# Reading an Antibody's Contacts with Solitalea NlpE

A single glutamine on an exposed loop gave this site its character: heavy-chain and light-chain loops converged on it from both sides. It belonged to the copper resistance protein NlpE from Solitalea, and the binder was an antibody Fv. All structures and outcomes below are computed, not measured: they are predictions from a structure model, presumably reasonable guesses. Residues are numbered sequentially along each chain, not by an antibody scheme.

Target sequence: MNKYFFIIPIVVLLVGCQSNQKEKAAEKAADSIAASTDSLDFDSTDAADAKPVKRLAAAYHGTLPCADCGGITTELSLYEDNTYELSEVYQGKGDGKPFLSRGNYTTDKGFENDDKAVLYVLDYDRQGHERYFLKSNSELIMLDRTGKRIKSVHNYTLVKK

Starting design: VH: EVQLLESGPELVRLGASVKVSCKASGYTSDDDNFYWVKQSHGKSLEWIGYIILYDGETSYNQKFKGKATLTVDKSSSTAFMHLNSLTSEDSAVYYCARDDSSGSVAIPFGYWGQGTSVTVSS VL: DIVMTQAAPSVPVTPGESVSISCRSSKSPRLKNPDNLPYWFLQRPGQSPQLLIYRGSNRASGVPDRFSGSGSGTAFTLRISKVEAEDVGVYYCMQMGPGSNTFGGGTKLDVK

Modelled complex:
């Protein structure tokens, strides 16, 4: 109910100095999810395994603030099977290739004084590694690692595609 | 093959402290969580807390705040648990566990150590 | 905090039969039922716990397909089909929450 129980698990949010750890985790998660969720070209199975592509529940995009780069071009896809795919490009850093992340997400209820507010929580099954987004109409507002508003003059909003 | 190796059994005096180690081998990721679990003789499992290898960030079961302190040594992929002010209620087997990060998605509690018996004597 | 309850401390079974082990949580930590499904562990006599089922229905590496997890709301079940003699031990459910984990009291599988 209160998200204050989550003491900040990873100190560095949205900063490029975490890019090596984020790249390692993203690459690992992408390899796992790509092996398990990339169903479009499964030609090694008989016809009984020909399943439709995962159904998209929602998709969001935007450019999130970055302390040591021009911004993070962000694409977030939420699927009906409670998996997500996240693409992040750190503008002006590295080789320009997206960091791809995959994992599980959940929906939590309640934020501040609104008991009906909806949160999306990426990697809820990896304690201390969660990412929180407040759903607000057609937008997602990125929250800090404890599920609270980020204290910043910058805009942490993704818009629905 | 052994994925987590805990330090050996400890016989300690009432009021003393003990430090249990948990060394990971095989594939590890800096993002791995290490978990500590207590099992008193003939009783259920109790979660003590977790610690993240990368930055040492912790979360504790409220029951163990002030009793247990978790730390890590990232360079050796070793987690530690320090128990202070030992009483007879602290006599138990203490397990460490960690994420199985050998696949594409980390699986919590995927590997378990062999357990460390701590016996508190007067 | 969440309380996990395994009401049966022991369940007798004959080899070759199927058995179900129940677990209940005092509340749902998440809105969607699949995300509330627990972890299941087996502790064989004299051994460390081992992970059997994660997030309610996913088998850990090397776990036979005769083990399956299911449930909805706050009521959860581990099913073991065609029980074998080596399945003897204590089975624990665990609920993972934000920043906390809670084990059930355990259910001993008494293989006759």
């Amino acid at each position: 109910m209160n998200k204050y129980f989550f003491i900040i698990p990873i100190v560095v949010l949205l900063v490029g100095c975490q890019s090596n750890q984020k790249e390692k985790a993203a690459e690992k998660a992408a390899d796992s999810i790509a092996a398990s969720t990339d169903s479009l070209d499964f030609d090694s199975t008989d016809a009984a395994d020909a399943k439709p592509v995962k159904r998209l529940a929602a998709a969001y995009h935007g450019t999130l603030p970055c302390a040591d780069c021009g911004g993070i071009t962000t694409e977030l896809s939420l699927y009906e099977d409670n998996t997500y795919e996240l693409s992040e490009v750190y503008q002006g850093k590295g080789d320009g290739k997206p960091f791809l992340s995959r994992g599980n997400y959940t929906t939590d209820k309640g934020f501040e004084n609104d008991d009906k507010a909806v949160l999306y929580v990426l990697d809820y099954d990896r304690q201390g590694h969660e990412r929180y987004f407040l759903k607000s109409n057609s937008e997602l507002i990125m929250l800090d690692r404890t599920g609270k508003r980020i204290k910043s003059v910058h805009n942490y909003t993704l818009v629905k595609k | 093959e052994v994925q987590l190796l805990e330090s050996g059994p400890e016989l300690v005096r009432l009021g003393a402290s003990v430090k249990v180690s948990c060394k990971a081998s095989g594939y590890t990721s800096d993002d791995d969580n290490f978990y500590w679990v207590k099992q008193s003789h003939g009783k259920s499992l109790e979660w003590i807390g977790y610690i993240i290898l990368y930055d040492g960030e912790t979360s504790y079961n409220q029951k163990f705040k002030g009793k247990a302190t978790l730390t890590v040594d990232k360079s050796s992929s070793t987690a530690f648990m320090h128990l202070n002010s030992l009483t007879s209620e602290d006599s138990a087997v203490y397990y460490c566990a960690r994420d199985d990060s050998s696949g594409s998605v980390a699986i919590p509690f995927g590997y378990w150590g062999q357990g460390t018996s701590v016996t508190v004597s007067s | 905090d969440i309380v996990m309850t395994q009401a049966a401390p022991s369940v007798p079974v004959t080899p070759g039969e199927s058995v179900s082990i129940s677990c209940r949580s005092s509340k749902s930590p998440r809105l969607k039922n699949p995300d509330n499904l627990p972890y299941w562990f087996l502790q064989r006599p004299g051994q460390s716990p081992q992970l059997l089922i994660y997030r309610g229905s996913n088998r850990a590496s090397g776990v036979p397909d005769r083990f399956s997890g299911s449930g909805s709301g706050t009521a959860f079940t581990l099913r073991i089909s065609k029980v074998e003699a080596e399945d003897v031990g204590v089975y624990y459910c665990m609920q993972m929450g934000p920043g906390s984990n809670t084990f059930g009291g355990g259910t001993k599988l008494d293989v006759k």

The glutamine was target Q127, in a loop running from Y124 to E130. Beside it lay a strand, T106 to K109, with charged D108 and K109. The starting design put heavy-chain N33 and Y50 and light-chain M96, G97, S100 and N101 on Q127. Each round below tested substitutions on the incumbent, the best design so far.

## CDR-H2 over the glutamine loop

Round 1 combined heavy-chain Y50->F with light-chain K32->R. The pair was less likely to bind, by the model, so the incumbent stayed. Y50 had packed against target Q127 and hydrogen-bonded to the backbone of G128. F50 still packed there, and on G128, but had no hydroxyl to make that bond, which may have contributed to the loss. R32 merely grazed target D108, much as K32 had grazed T107.

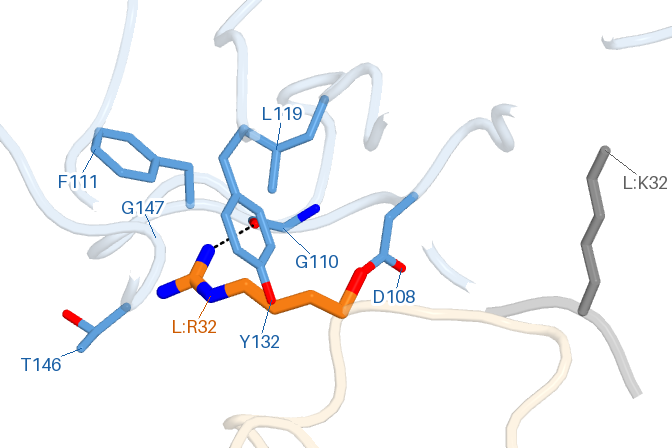
Light-chain K32->R near target D108 and Y132, with the old side chain in gray, the new one in orange and the target's residues in blue; the old binder is laid onto the new pose. The close-ups each come from a single predicted structure, whose polar contacts are dashed; the description keeps to bonds found in a majority of the models.

## The CDR-H3 tip and the start of CDR-L1

Round 2 brought heavy-chain S104->D and V105->I together with light-chain R30->K. Predicted affinity was higher, and all three substitutions were carried forward. S104 had only brushed target I33, whereas D104 formed a salt bridge with R102. V105 had held no steady contact, and I105 packed on G103. K30 kept the salt bridge that R30 had made with D108. Opposite charges at D104 and R102 probably helped, though the round did not separate the three.

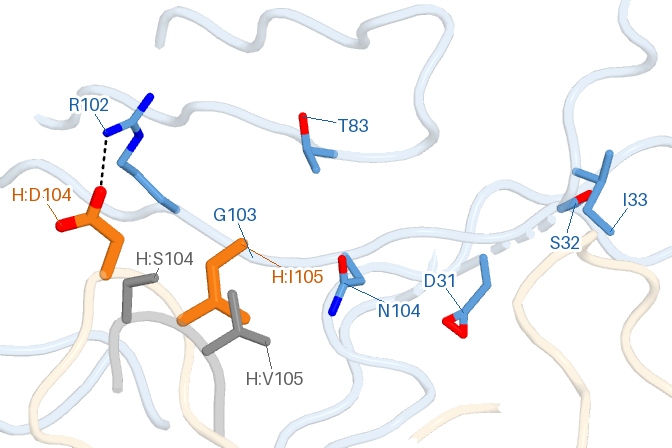
Heavy-chain S104->D and V105->I beside target R102, G103 and I33.

Round 3 tried heavy-chain D30->E and L53->Y with light-chain N33->W. The trio was less likely to bind, by the model, and was dropped. E30 packed on target V12, where D30 had lightly touched K24. Neither L53 nor Y53 made steady contact. W33 grazed T106 and D108, little more than N33 had done with its neighbors. These contacts do not explain the drop.

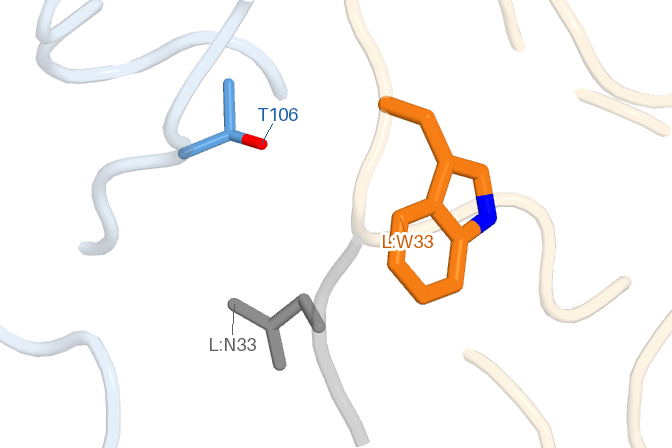
Light-chain N33->W near target T106, with the old binder laid onto the new pose.

## CDR-L3 between Q127 and E130

Round 4 changed light-chain P98->R and S100->T. The model rated binding more likely, and both entered the incumbent. P98 had touched nothing steadily, but R98 packed on target E130 and hydrogen-bonded to Y132. T100 kept the backbone hydrogen bond to Q127 that S100 had made. A positive side chain beside acidic E130 is a reasonable explanation for the gain.

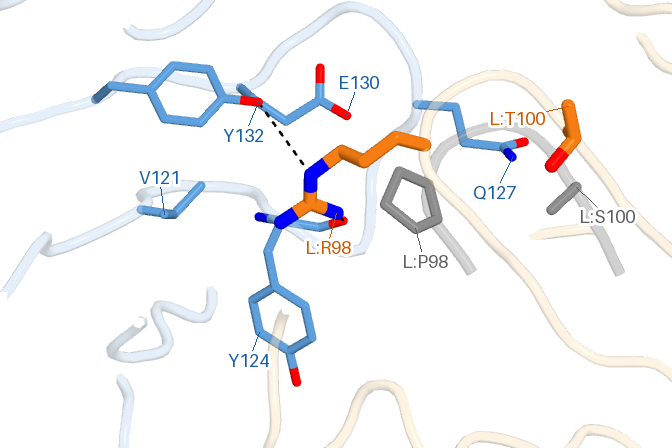
Light-chain P98->R and S100->T near target E130, Y132 and Q127.

Round 5 joined heavy-chain S29->W and I105->N to light-chain M96->N. Predicted affinity was much lower, and the incumbent was kept. I105 had packed on target G103 and N104, and M96 on D125 and Q127, while S29 had made no steady contact. The model could not place the new complex reliably, so the replacements' contacts cannot be read. Swapping two nonpolar side chains for polar asparagine may have cost useful packing, but W29 could equally have contributed.

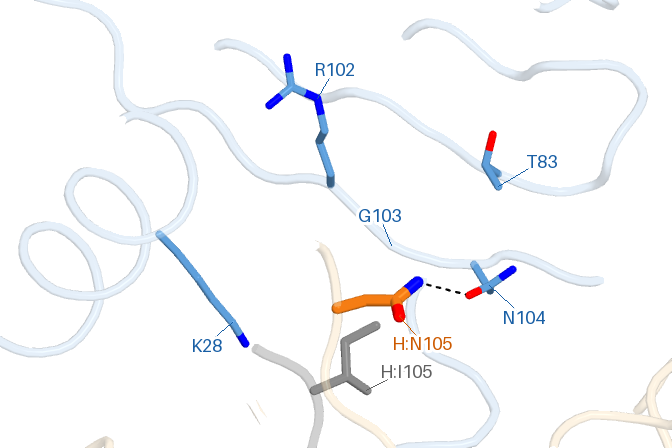
Heavy-chain I105->N near target R102, G103 and N104.

## CDR-L1 along the T106–K109 strand

Round 6 tested heavy-chain G103->T with light-chain K32->S and D35->N. Predicted affinity was essentially unchanged, and the incumbent stayed. Position 103 made no steady contact either way, and S32, like K32, only skimmed target T107. D35 had packed on Y124; N35 met the same residue through a backbone hydrogen bond. Contact with Y124 therefore survived without the negative charge, which may be why little changed.

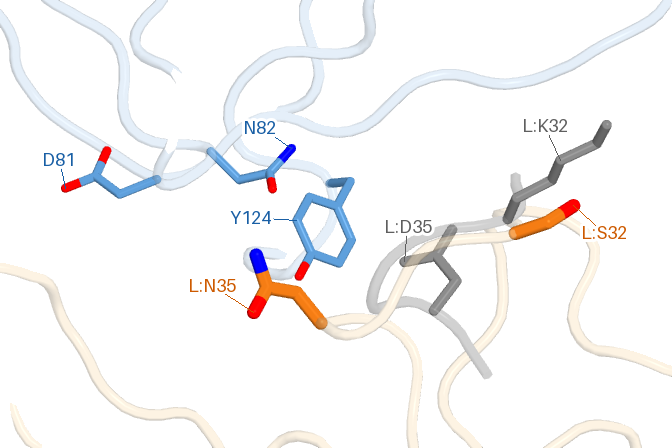
Light-chain D35->N and K32->S near target Y124 and N82, with the old binder laid onto the new pose.

Round 7 substituted three light-chain residues: L31->V, K32->T and P38->I. The result was much more likely to bind, by the model, and all three were carried forward. T32 paired with target T107 backbone to backbone, and its side chain also bonded to that residue's backbone; K32 had only grazed the strand. V31 touched T106 to D108 lightly, and position 38 made no steady contact before or after. Nearby, K30 gained a backbone pairing with K109 but lost its packing on D108. A small, polar threonine plausibly suited this strand, though its share of the gain was not isolated.

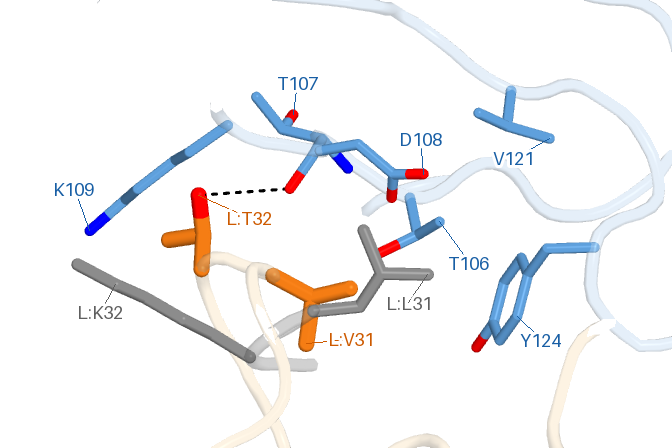
Light-chain L31->V and K32->T along target T106, T107, D108 and K109.

## CDR-L3 and the acidic neighbors

Round 8 replaced light-chain K30->N, G97->K and R98->H. Predicted affinity was lower, and none was kept. In the incumbent, K30 paired with and packed on target K109, G97 made a backbone hydrogen bond to Q127, and R98 formed a salt bridge with D108 while packing on V121 and E130. None of the replacements held a steady contact. Losing the positive charge of R98 opposite D108 probably hurt, alongside the other losses.

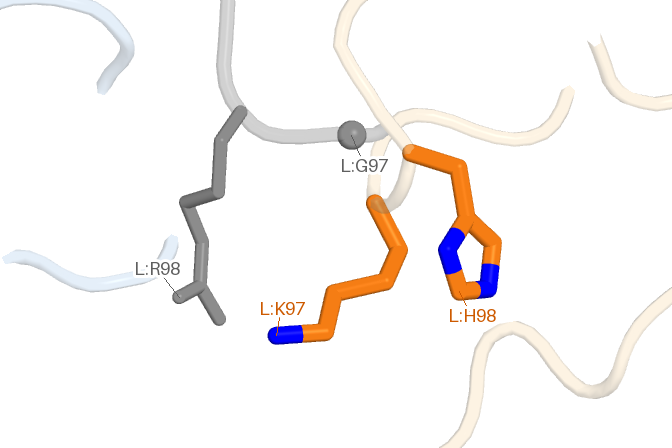
Light-chain R98->H and G97->K, with the old binder laid onto the new pose and no target residue close enough to be drawn.

Round 9 paired heavy-chain E57->D and S101->V with light-chain G99->A. This version was less likely to bind, by the model, and the incumbent stood. D57 retained the salt bridge with target R145 that E57 had made. V101 touched nothing steadily, as S101 had not, and A99 brushed Q127 just as G99 had. R98 lost its packing on E130, but the contacts leave most of the decline unexplained.

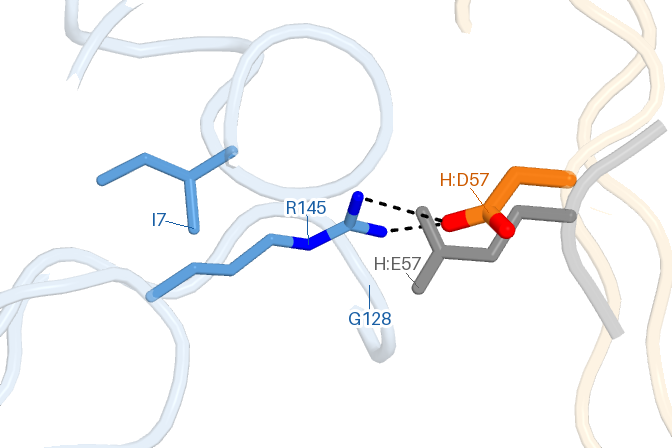
Heavy-chain E57->D near target R145 and G128.

Round 10 altered light-chain N36->L, G97->Y and G99->S. Predicted affinity held level, and the incumbent was retained. L36 packed on target N82 as well as Y124, where N36 had packed on Y124 alone. Y97 gave up the backbone hydrogen bond to Q127 and only skimmed D108, while S99 still brushed Q127. R98 picked up a backbone hydrogen bond to Q127 but lost its packing on V121 and E130. Those gains and losses may have offset one another.

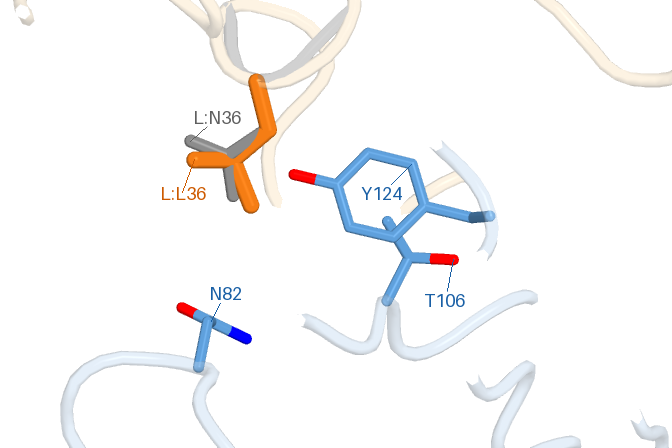
Light-chain N36->L near target Y124 and N82, with the old binder laid onto the new pose.

## The heavy-chain face on D125, R126 and H129

Round 11 made three heavy-chain substitutions: D55->E, A106->L and P108->L. Predicted affinity was much lower, and the incumbent remained. E55 gained a salt bridge with target R145, which D55 had lacked. L106 still packed on R126, as A106 had, but L108 packed on Q127 instead of P108's partner, D125. Meanwhile D31 lost its backbone hydrogen bond to R126, and N33 its bond to H129. The bulkier leucines may have disturbed this close-packed face.

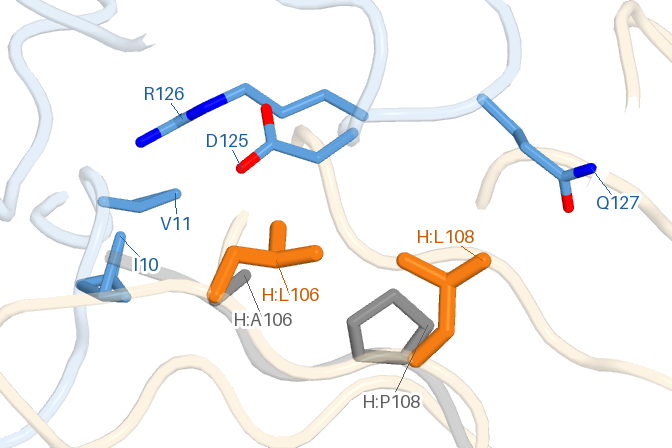
Heavy-chain A106->L and P108->L near target D125, R126 and Q127, with the old binder laid onto the new pose.

Round 12 introduced heavy-chain D31->H, Y35->R and Y54->R. Predicted affinity fell, and all three were set aside. D31 had made backbone hydrogen bonds to target R126 and H129 and packed on H129; H31 kept only the H129 contacts, while neighboring D32 took up a salt bridge with R126. R35 hydrogen-bonded to Q127 and to the backbone of D125, where Y35 had just touched Q127. R54 grazed N20. The new bonds did not rescue the design, and the contacts do not settle why.

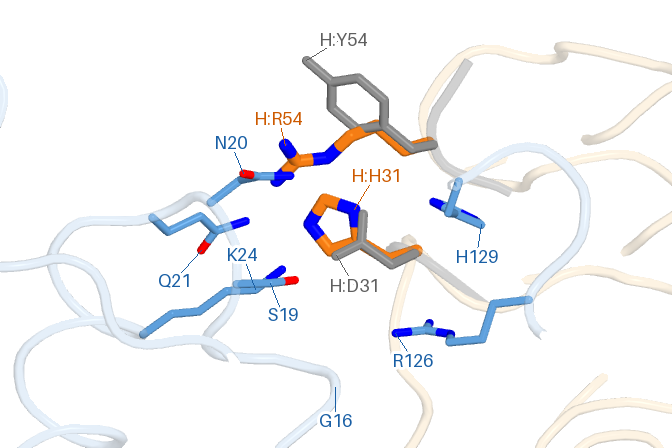
Heavy-chain D31->H and Y54->R near target R126, H129 and N20, with the old binder laid onto the new pose.

Round 13 combined heavy-chain Y35->F and S101->T with light-chain N33->L. The model considered binding less likely, so the incumbent continued. F35 brushed target Q127 just as Y35 had, and position 101 stayed without steady contact. L33 gained a backbone hydrogen bond to T106, where N33 had held nothing steady. Yet K30 and T32 lost their backbone pairings with K109 and T107. Bulky, nonpolar leucine may have disturbed that neighboring stretch.

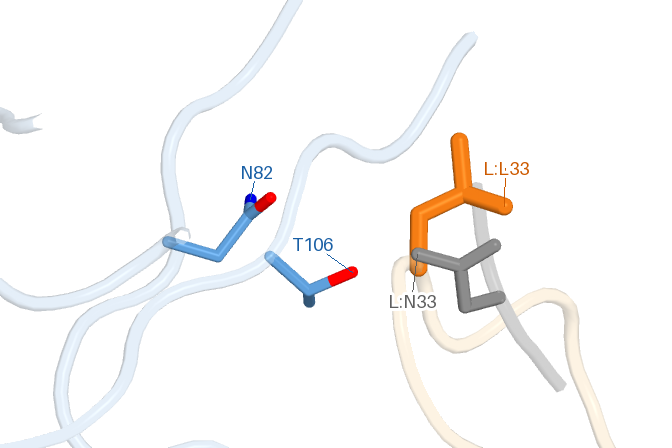
Light-chain N33->L near target T106 and N82.

Round 14 tried heavy-chain Y27->I and D31->N with light-chain Y39->K. Predicted affinity was lower, and the incumbent was unchanged. N31 preserved the backbone hydrogen bonds to target R126 and H129 but lost D31's packing on H129. Position 27 made no steady contact before or after, and K39 lost the light touch Y39 had on D125. Removing D31's negative charge near R126 may have mattered.

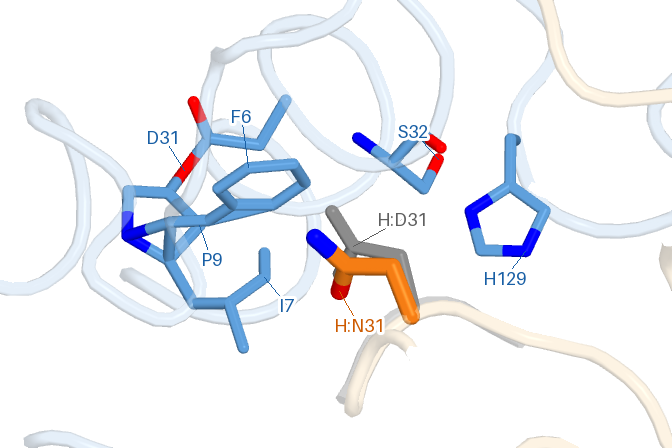
Heavy-chain D31->N near target H129, with the old binder laid onto the new pose.

Round 15 joined heavy-chain Y50->T and D99->T to light-chain Y39->F. The design was much less likely to bind, by the model, and the incumbent held. T50 only grazed target D125 and R126, losing Y50's packing on Q127 and its bond to the backbone of G128. T99 hydrogen-bonded to N104 in place of D99's salt bridge with R126. F39 brushed Y124 rather than D125. The binder settled in a different pose, plausibly because a large aromatic group and a charge were both gone.

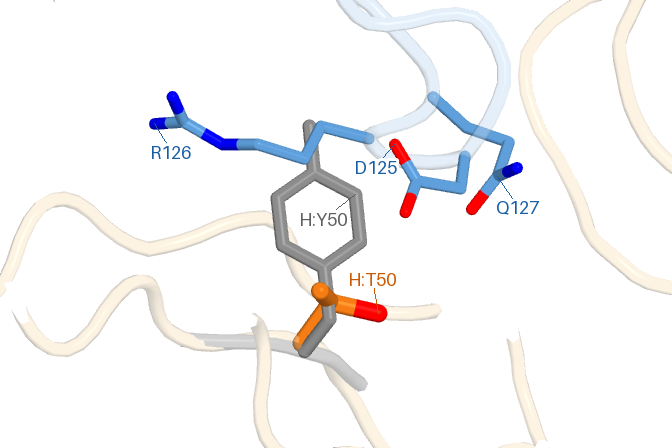
Heavy-chain Y50->T near target Q127, R126 and D125, with the old binder laid onto the new pose.

## The assembled interface

The best design overall was the one formed in round 7, modelled with confidence and predicted much more likely to bind than the start.

Final design: VH: EVQLLESGPELVRLGASVKVSCKASGYTSDDDNFYWVKQSHGKSLEWIGYIILYDGETSYNQKFKGKATLTVDKSSSTAFMHLNSLTSEDSAVYYCARDDSSGDIAIPFGYWGQGTSVTVSS VL: DIVMTQAAPSVPVTPGESVSISCRSSKSPKVTNPDNLIYWFLQRPGQSPQLLIYRGSNRASGVPDRFSGSGSGTAFTLRISKVEAEDVGVYYCMQMGRGTNTFGGGTKLDVK

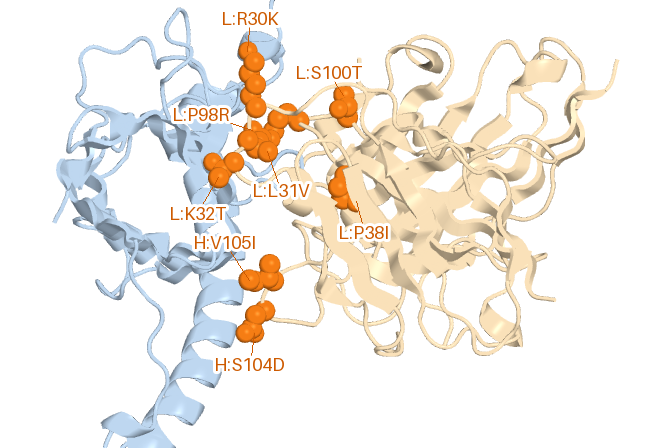
The whole final complex, with the target in pale blue, the binder in pale orange and the side chains that differ from the start as orange spheres.

## What this target wants from a binder

Around target Q127, the predictions favored a heavy-chain tyrosine at position 50: both phenylalanine and threonine appeared in weaker designs, though always with other changes. They also favored keeping aspartate at heavy-chain 31, since histidine and asparagine each came with a loss, and aspartate at 99, facing R126. At the CDR-H3 tip, an acidic residue at 104 suited R102, and a nonpolar one at 105 suited G103.

On the light chain, the predictions favored a small, polar threonine at 32 against the T107 strand and a positive arginine at 98 near D108 and E130. Lysine at 30 fitted beside them. Position 33 did poorly with large tryptophan or leucine, while 35, 36 and 97 each tolerated a change in a design that held level. G97->K, however, was part of a weaker one.

What the predictions advised against was removing charges that face opposite charges, putting asparagine where I105 and M96 pack, and enlarging A106 and P108 together. Because substitutions arrived in groups, these remain leads to test one at a time.